Editing a nanobody against a rhodanese domain-containing protein

An asparagine on a surface loop stands out in this site, offering its backbone for hydrogen bonding between nonpolar neighbours, with an acidic stretch nearby. It belongs to the target, a rhodanese domain-containing protein from Erysipelotrichaceae, or possibly one domain of it. All structures and binding effects here are calculated, and only experiments could confirm them.

Target: MLDEQPLIIDVRQPDEFAHGHIPGAINVPLTDIVELTLEDEAILVCQTGRQSFAAKLILDDKGFRTKRMVNGMLQWEGPLE

Starting nanobody: QVQLVESGGGSVQAGGSLRLSCVASGDTSSIFAMGWFRQAPGKEREGVAALVTSRRVKYYADSVKGRFTVSLDNAKNTVYLQMNSLKPEDTALYYCAASLTRGILSVKEQYFDYWGQGTQVTVSA

The predicted pose of the binder on its target:
């Protein structure tokens, strides 16, 4: 009912995203991360955690607040969209 | 179906500012993201700036970062592009574009489903 939800950025490729992603996640492939601007703290997700680590380095260097899902989608036990 | 109408283009001297507007009508509740593209003579159309309709995530081309700001007024279904510190290299036909609800934010043309007619921006030295 409430619109309050975490900002989740999925840095996988669009075809991976389409096969299942965390509800409400926004797909921004790693190759596009350098041009991203975040208005809120974001949780970065990829399949295993490796790409989201790279994304975090880029976004942190630009002054944004980010967290990572350390083991990515492999650890996700919630619903998928 | 969505219709997009741009306005606010014109001529300005280098260092000046312009504000582009794009009003969306039709099935606007289905829009996931809106953005701006531009095409200079003899060049490919390129993404300039975009945002998701929640306004929580924005995208700026490196060439305009720090000078351009994209914003959205959901009550008016209007996306804006505030262009400051304009350079002659910013001269182009500027297009508004909208992407349907797919969860993907990108400034590649293939992810945008609806396009306006364009508004000309000319920056003289």
């Amino acid at each position: 009912m409430l619109d309050e939800q975490p900002l989740i950025i999925d840095v996988r490729q669009p075809d991976e995203f389409a096969h299942g992603h965390i509800p409400g996640a926004i797909n921004v492939p790693l190759t596009d991360i350098v041009e991203l601007t975040l208005e809120d703290e974001a949780i970065l997700v990829c399949q295993t955690g490796r790409q989201s680590f790279a994304a975090k380095l880029i976004l942190d260097d630009k002054g944004f607040r980010t967290k990572r899902m350390v083991n990515g989608m492999l650890q996700w036990e919630g619903p998928l969209e | 179906q969505v219709q997009l109408v741009e306005s606010g283009g014109g001529s300005v001297q280098a260092g000046g500012s312009l504000r582009l507007s794009c009003v969306a009508s039709g099935d606007t509740s289905s829009i996931f993201a809106m953005g701006w593209f531009r095409q200079a003579p003899g060049k490919e159309r390129e993404g300039v700036a975009a945002l998701v309709t929640s306004r929580r995530v924005k995208y700026y081309a490196d060439s305009v970062k720090g000078r351009f700001t994209v914003s959205l007024d959901n009550a008016k279904n209007t996306v804006y592009l505030q262009m400051n510190s304009l350079k002659p290299e910013d001269t182009a036909l500027y297009y508004c574009a909208a992407s349907l609800t797919r969860g993907i934010l990108s400034v590649k043309e293939q992810y945008f489903d609806y396009w306006g007619q364009g508004t000309q921006v000319t920056v003289s030295a």

Numbering is sequential along each chain, with no antibody scheme. Initially, the binder's CDR3 pairs backbones with that asparagine, target N27, while CDR2 and the adjoining framework run along target E35 to D40. Each design edits the template, the best binder so far.

Design 1. What does F32L do in CDR1?

Result: It comes out behind in the prediction. Binder F32 rests against target I26, whereas the leucine version finds no reliable binding arrangement. The broad ring may provide a fit that leucine cannot.

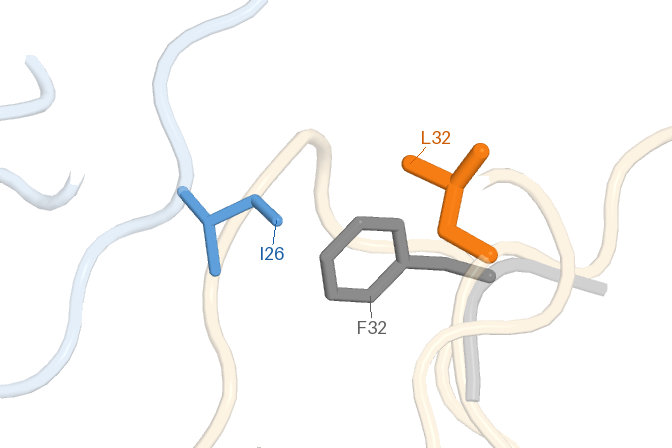
F32L beside target I26, with the old side chain gray, the new one orange and target residues blue. Each close-up shows one of several predicted models, with close polar atoms joined by dashes; a bond that most other predictions lack is treated as absent in the text.

Design 2. How does I104L fare in CDR3?

Result: Predicted binding is about unchanged, so the template stays. Isoleucine touches target F17 and leucine touches target N27 instead, apparently an even trade.

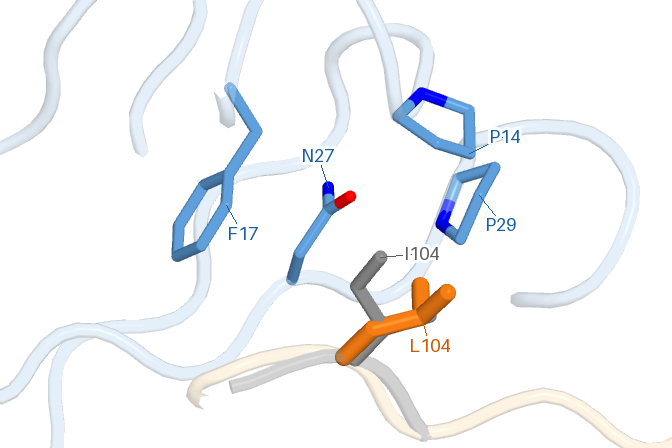
I104L with target P14, F17, N27 and P29.

Design 3. What follows from R55H+L105M, in CDR2 and CDR3?

Result: The pair is predicted to be tolerated, without gain, and is not kept. Either residue at 55 only grazes target E39. Methionine preserves the backbone bond to target N27 and reaches V28, but binder V57 loses target L38.

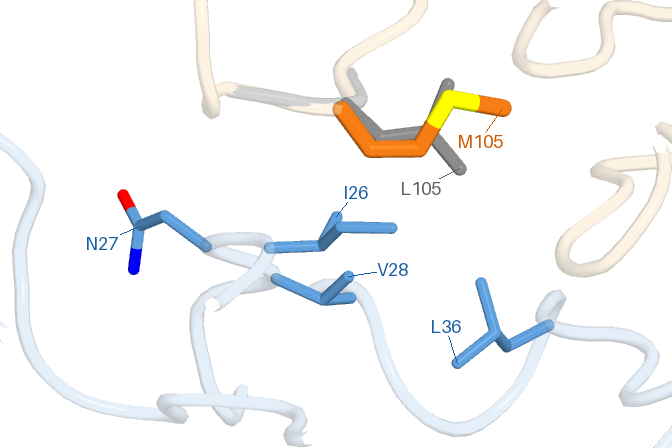
L105M with target I26, N27, V28 and L36.

Design 4. What about Y111W in CDR3?

Result: It draws level with the template in silico and is set aside. Tyrosine skims target P14 and the larger tryptophan settles against it, but the added contact brings no evident benefit.

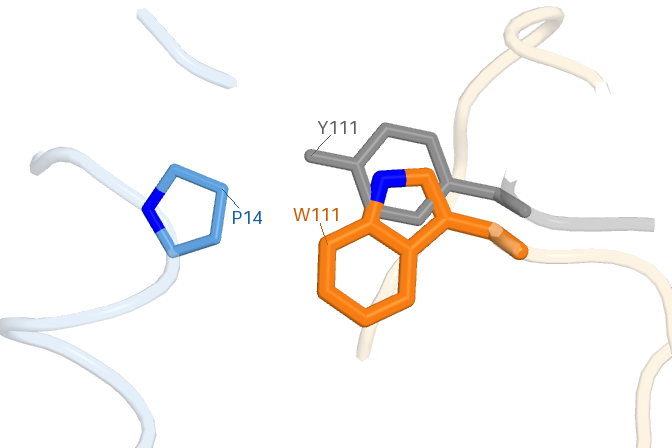
Y111W beside target P14.

Design 5. How does L105H compare?

Result: It is less likely to bind, by the model. Leucine's backbone bonds to target N27, while the histidine design cannot be placed with confidence. A polar ring probably suits the neighbouring target V28 and L36 poorly.

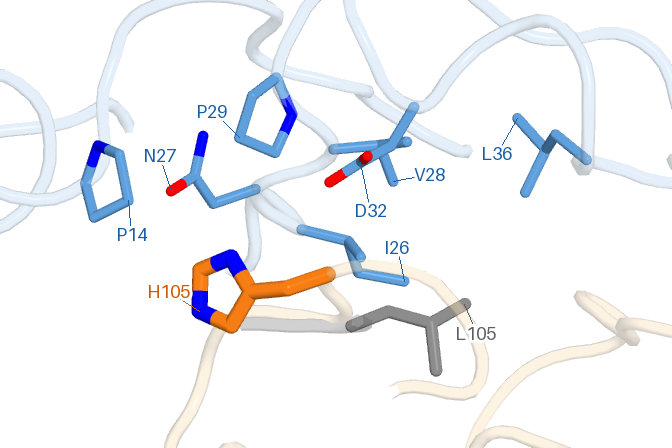
L105H with target I26, N27, V28 and L36 among its surroundings.

Design 6. What does V52L+Y59L do in CDR2?

Result: The prediction hardly moves, and the template stands. Binder L52 sits closer against target I26. L59 gives up tyrosine's contact with target D32 and hydrogen bond to E35, lying against E35 and L36 instead. Binder V57 loses target L36 and L38, and binder R56 its backbone bond to E39, so gains and losses may cancel.

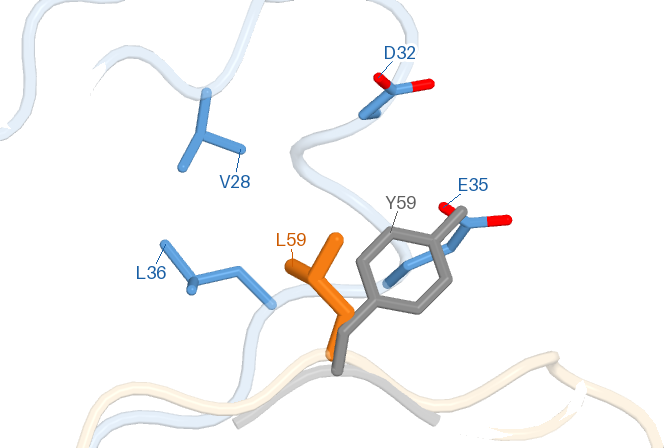
Y59L with target V28, D32, E35 and L36.

Design 7. What is the effect of L105K?

Result: The edit is predicted to be severely damaging. Leucine's backbone pairing with target N27 gives way to no dependable complex. Burying a charge among nonpolar side chains is costly, which plausibly explains a steeper fall than with histidine.

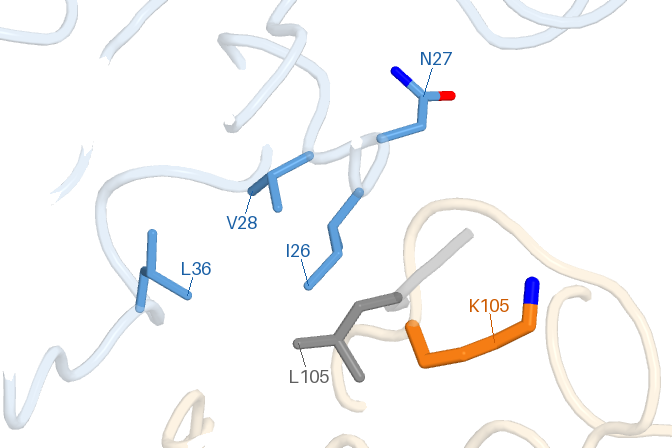
L105K with target I26, N27, V28 and L36.

Design 8. How does Y59D fare?

Result: It underperforms in silico. Tyrosine lies against target D32 and E35, and with aspartate the binder's placement becomes uncertain. Repulsion from those acidic residues is a likely cause.

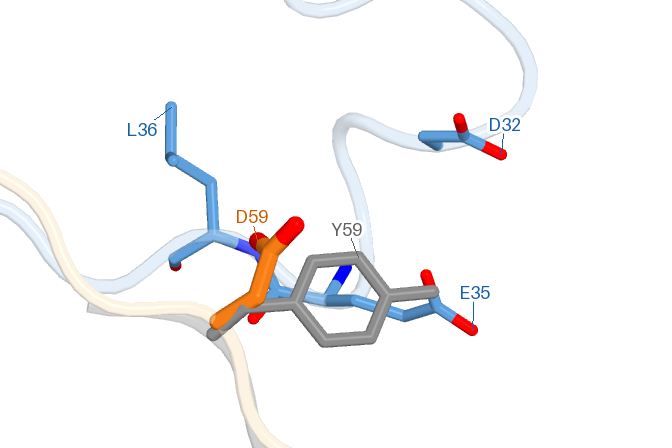
Y59D with target D32, E35 and L36.

Design 9. And Y59H?

Result: This is a better predicted binder and becomes the template. Like tyrosine, histidine touches target D32 and E35 and hydrogen-bonds to E35, so the contacts do not explain the gain. A smaller ring able to take a positive charge may suit this acidic spot.

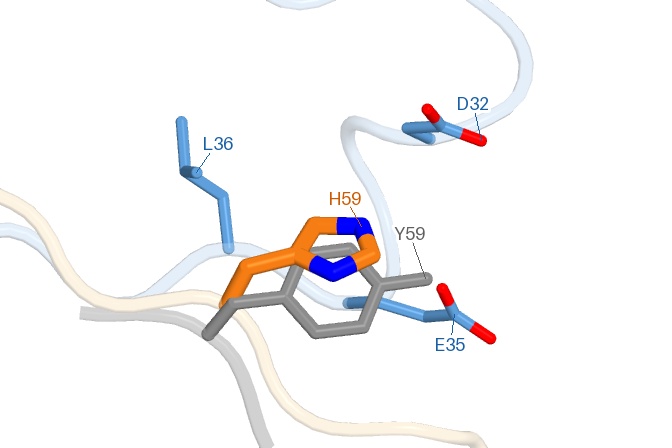
Y59H with target D32, E35 and L36.

Design 10. What does G103S+L105Y do in CDR3?

Result: The pair comes out behind in the prediction. Both positions keep their backbone bonds to target N27. Serine adds contact with target F17 and a bond to the A25 backbone, and tyrosine reaches target V28 and L36. However, binder R55 displaces R56 at target Q5 and L7, and the R56 salt bridge to target D40 disappears. That loss may outweigh the additions, though neither edit can be singled out.

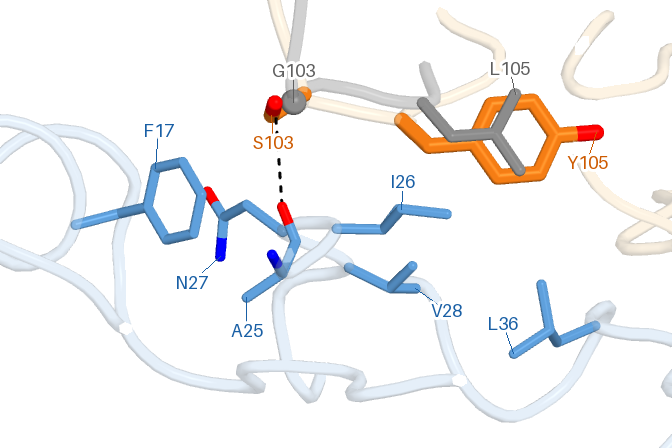
G103S+L105Y with target F17, A25, N27, V28 and L36.

Design 11. What follows from R56Q+K58N in CDR2?

Result: Binding is less likely, by the model. The salt bridges from binder R56 to target D40 and binder K58 to target E39 vanish. Glutamine merely touches E39, asparagine retains only the backbone bond to target T37, and binder R55 takes over target Q5 and L7. This acidic loop seems to favor positive partners.

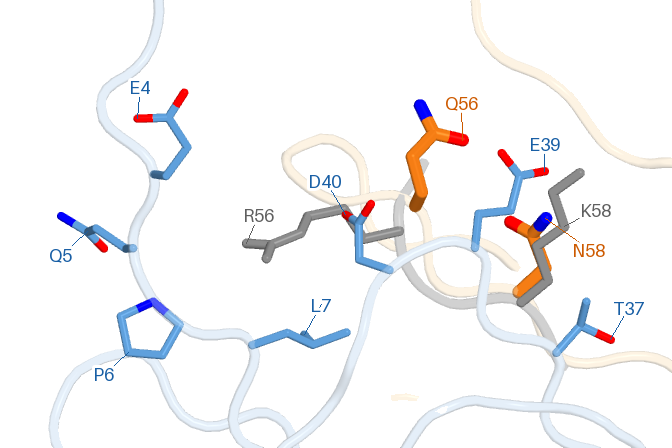
R56Q+K58N with target Q5, L7, T37, E39 and D40.

Design 12. How does L105I compare?

Result: It is a poorer predicted binder. Isoleucine touches target I26 but loses the backbone bond to N27, and binder D62 loses its backbone bond to target E35. Branching next to the backbone may fit badly here.

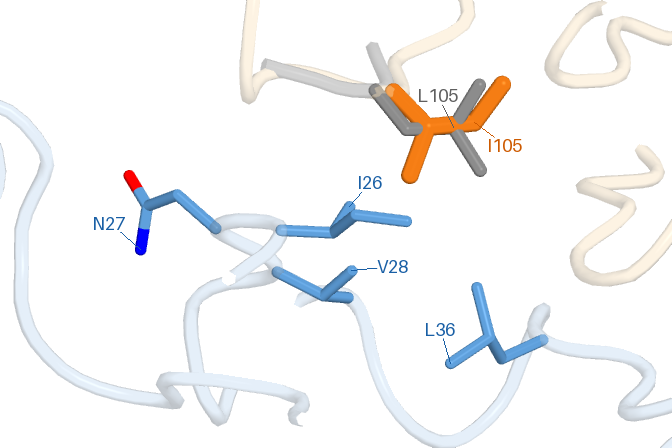
L105I with target I26, N27, V28 and L36.

Design 13. What about L105V?

Result: Valine underperforms in silico. It touches target I26 and keeps the N27 bond, yet binder D62 again loses its bond to target E35, and binder V57 loses target L38. Valine shares isoleucine's branching, suggesting that shape matters beyond the N27 bond.

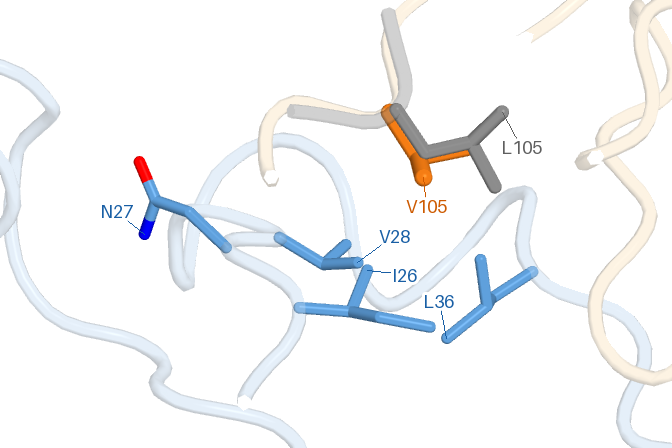
L105V with target I26, N27, V28 and L36.

Design 14. What does H59Y+L105I do?

Result: The combination is predicted to be damaging. The restored tyrosine bonds to target E35 but lacks histidine's contact with D32. Isoleucine holds the bond to target N27 this time, though the bond from binder D62 to target E35 is again missing. Both residues also lost in the separate comparisons.

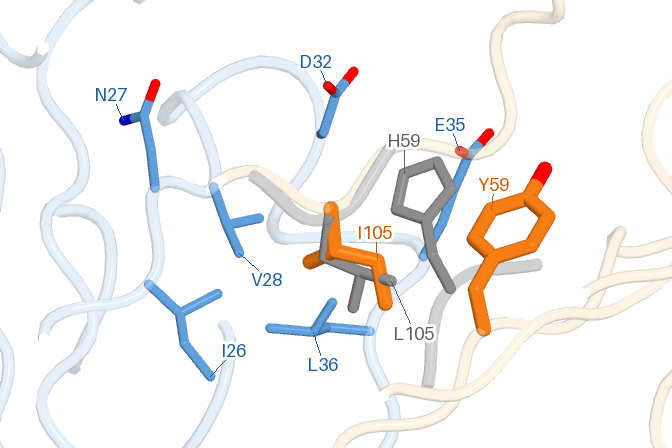
H59Y+L105I with target N27, V28, D32, E35 and L36.

Design 15. How does V57T+Y111D fare, in CDR2 and CDR3?

Result: It comes out far behind in the prediction, with no trustworthy placement. Binder V57 normally nestles among target L7, L36 and L38, and binder Y111 skims target P14. A hydroxyl in that leucine cluster could be costly, as could the new charge, and this design cannot separate them.

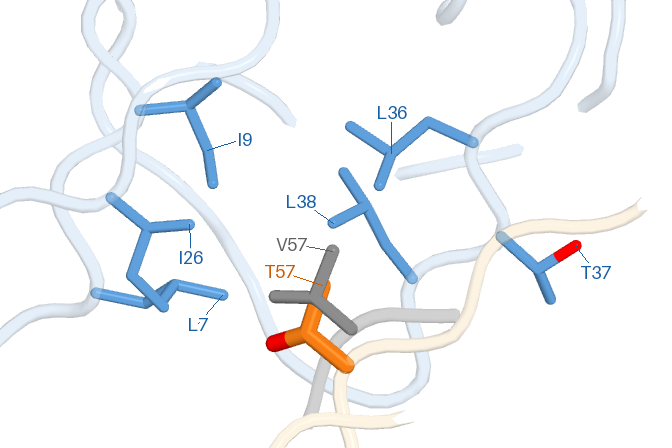
V57T with target L7, I9, I26, L36, T37 and L38.

Design 16. What is the effect of F32M?

Result: The design is less likely to bind, by the model. Phenylalanine's contact with target I26 is gone, and methionine finds no lasting partner. Together with F32L, this suggests that a nonpolar chain cannot replace the ring.

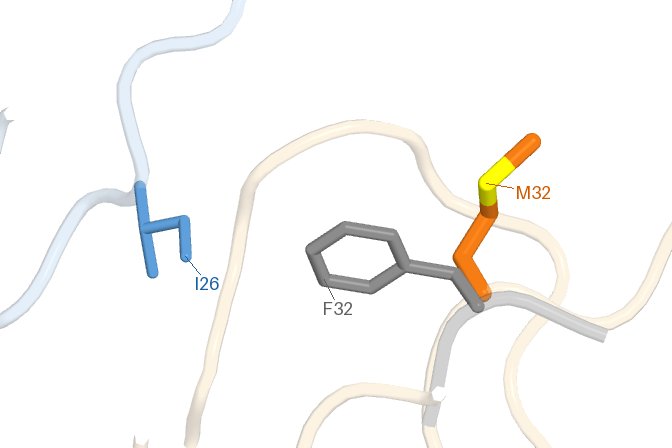
F32M beside target I26.

Design 17. What does I104L+L105F do in CDR3?

Result: It outperforms the template by a wide margin in silico and replaces it. Where I104 only brushed target F17 and N27, leucine rests on P14 and N27. Phenylalanine keeps the backbone bond to target N27 and spreads over V28 and L36. Binder S106 gains contact with target P29 and a hydrogen bond to D32, although binder H59 loses D32 and its bond to E35, and binder K65 its bond to target V34.

A nonpolar ring filling the V28 and L36 surface is a plausible cause. Still, I104L was neutral only on an earlier template and L105F is never tested alone, so the credit belongs to the pair.

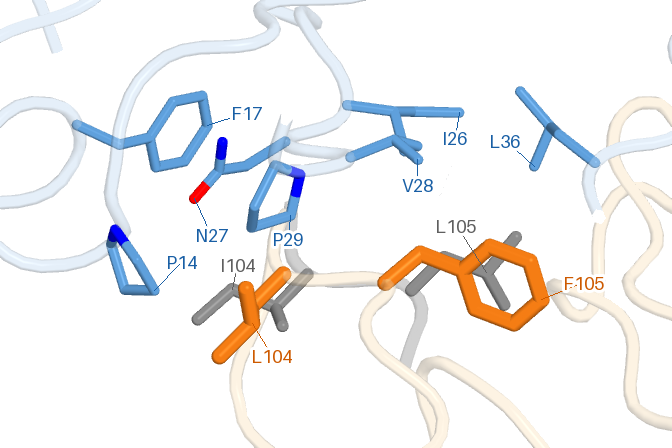
I104L+L105F with target P14, F17, N27, V28, P29 and L36.

Design 18. What follows from H59I+Y111S?

Result: This is a much poorer predicted binder. Isoleucine keeps histidine's contact with target E35 and adds L36, while serine loses tyrosine's light touch on target P14. Binder D62 loses its bond to target E35, and binder S106 leaves target P29. Y111 might support the shape of CDR3, but either edit could be responsible.

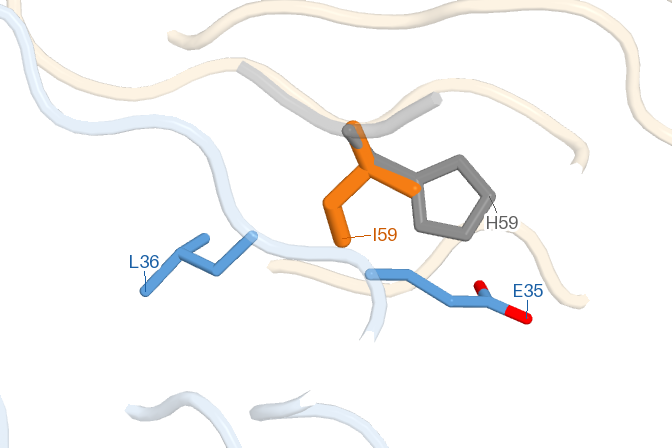
H59I with target E35 and L36.

The best overall is design 17, carrying Y59H+I104L+L105F. It comes out far ahead of the start in the prediction, with moderate confidence in the modelled interface.

Final nanobody: QVQLVESGGGSVQAGGSLRLSCVASGDTSSIFAMGWFRQAPGKEREGVAALVTSRRVKHYADSVKGRFTVSLDNAKNTVYLQMNSLKPEDTALYYCAASLTRGLFSVKEQYFDYWGQGTQVTVSA

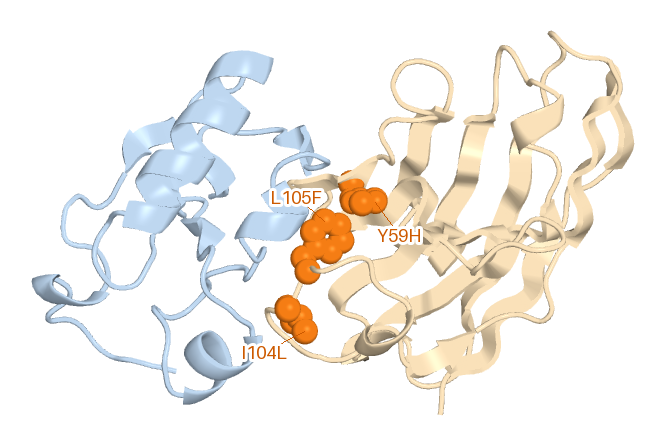
The final complex, with the target pale blue, the binder pale orange and side chains that differ from the start as orange spheres.

For this target, the predictions favor backbone pairing flanked by nonpolar packing. Binder G103 and F105 pair with target N27, with F105 covering V28 and L36 and binder L104 beside it on target P14. At 105, avoid lysine, histidine and the early branching of isoleucine or valine. Binder F32 against target I26 is preferred to leucine or methionine.

Along the acidic stretch, the predictions favor positive binder R56 and K58 opposite target D40 and E39, and histidine at binder 59 near target E35, where aspartate should be avoided. Keeping binder V57 among the target's leucines and an aromatic residue at binder 111 also looks prudent, although the evidence against their replacements comes only from paired edits.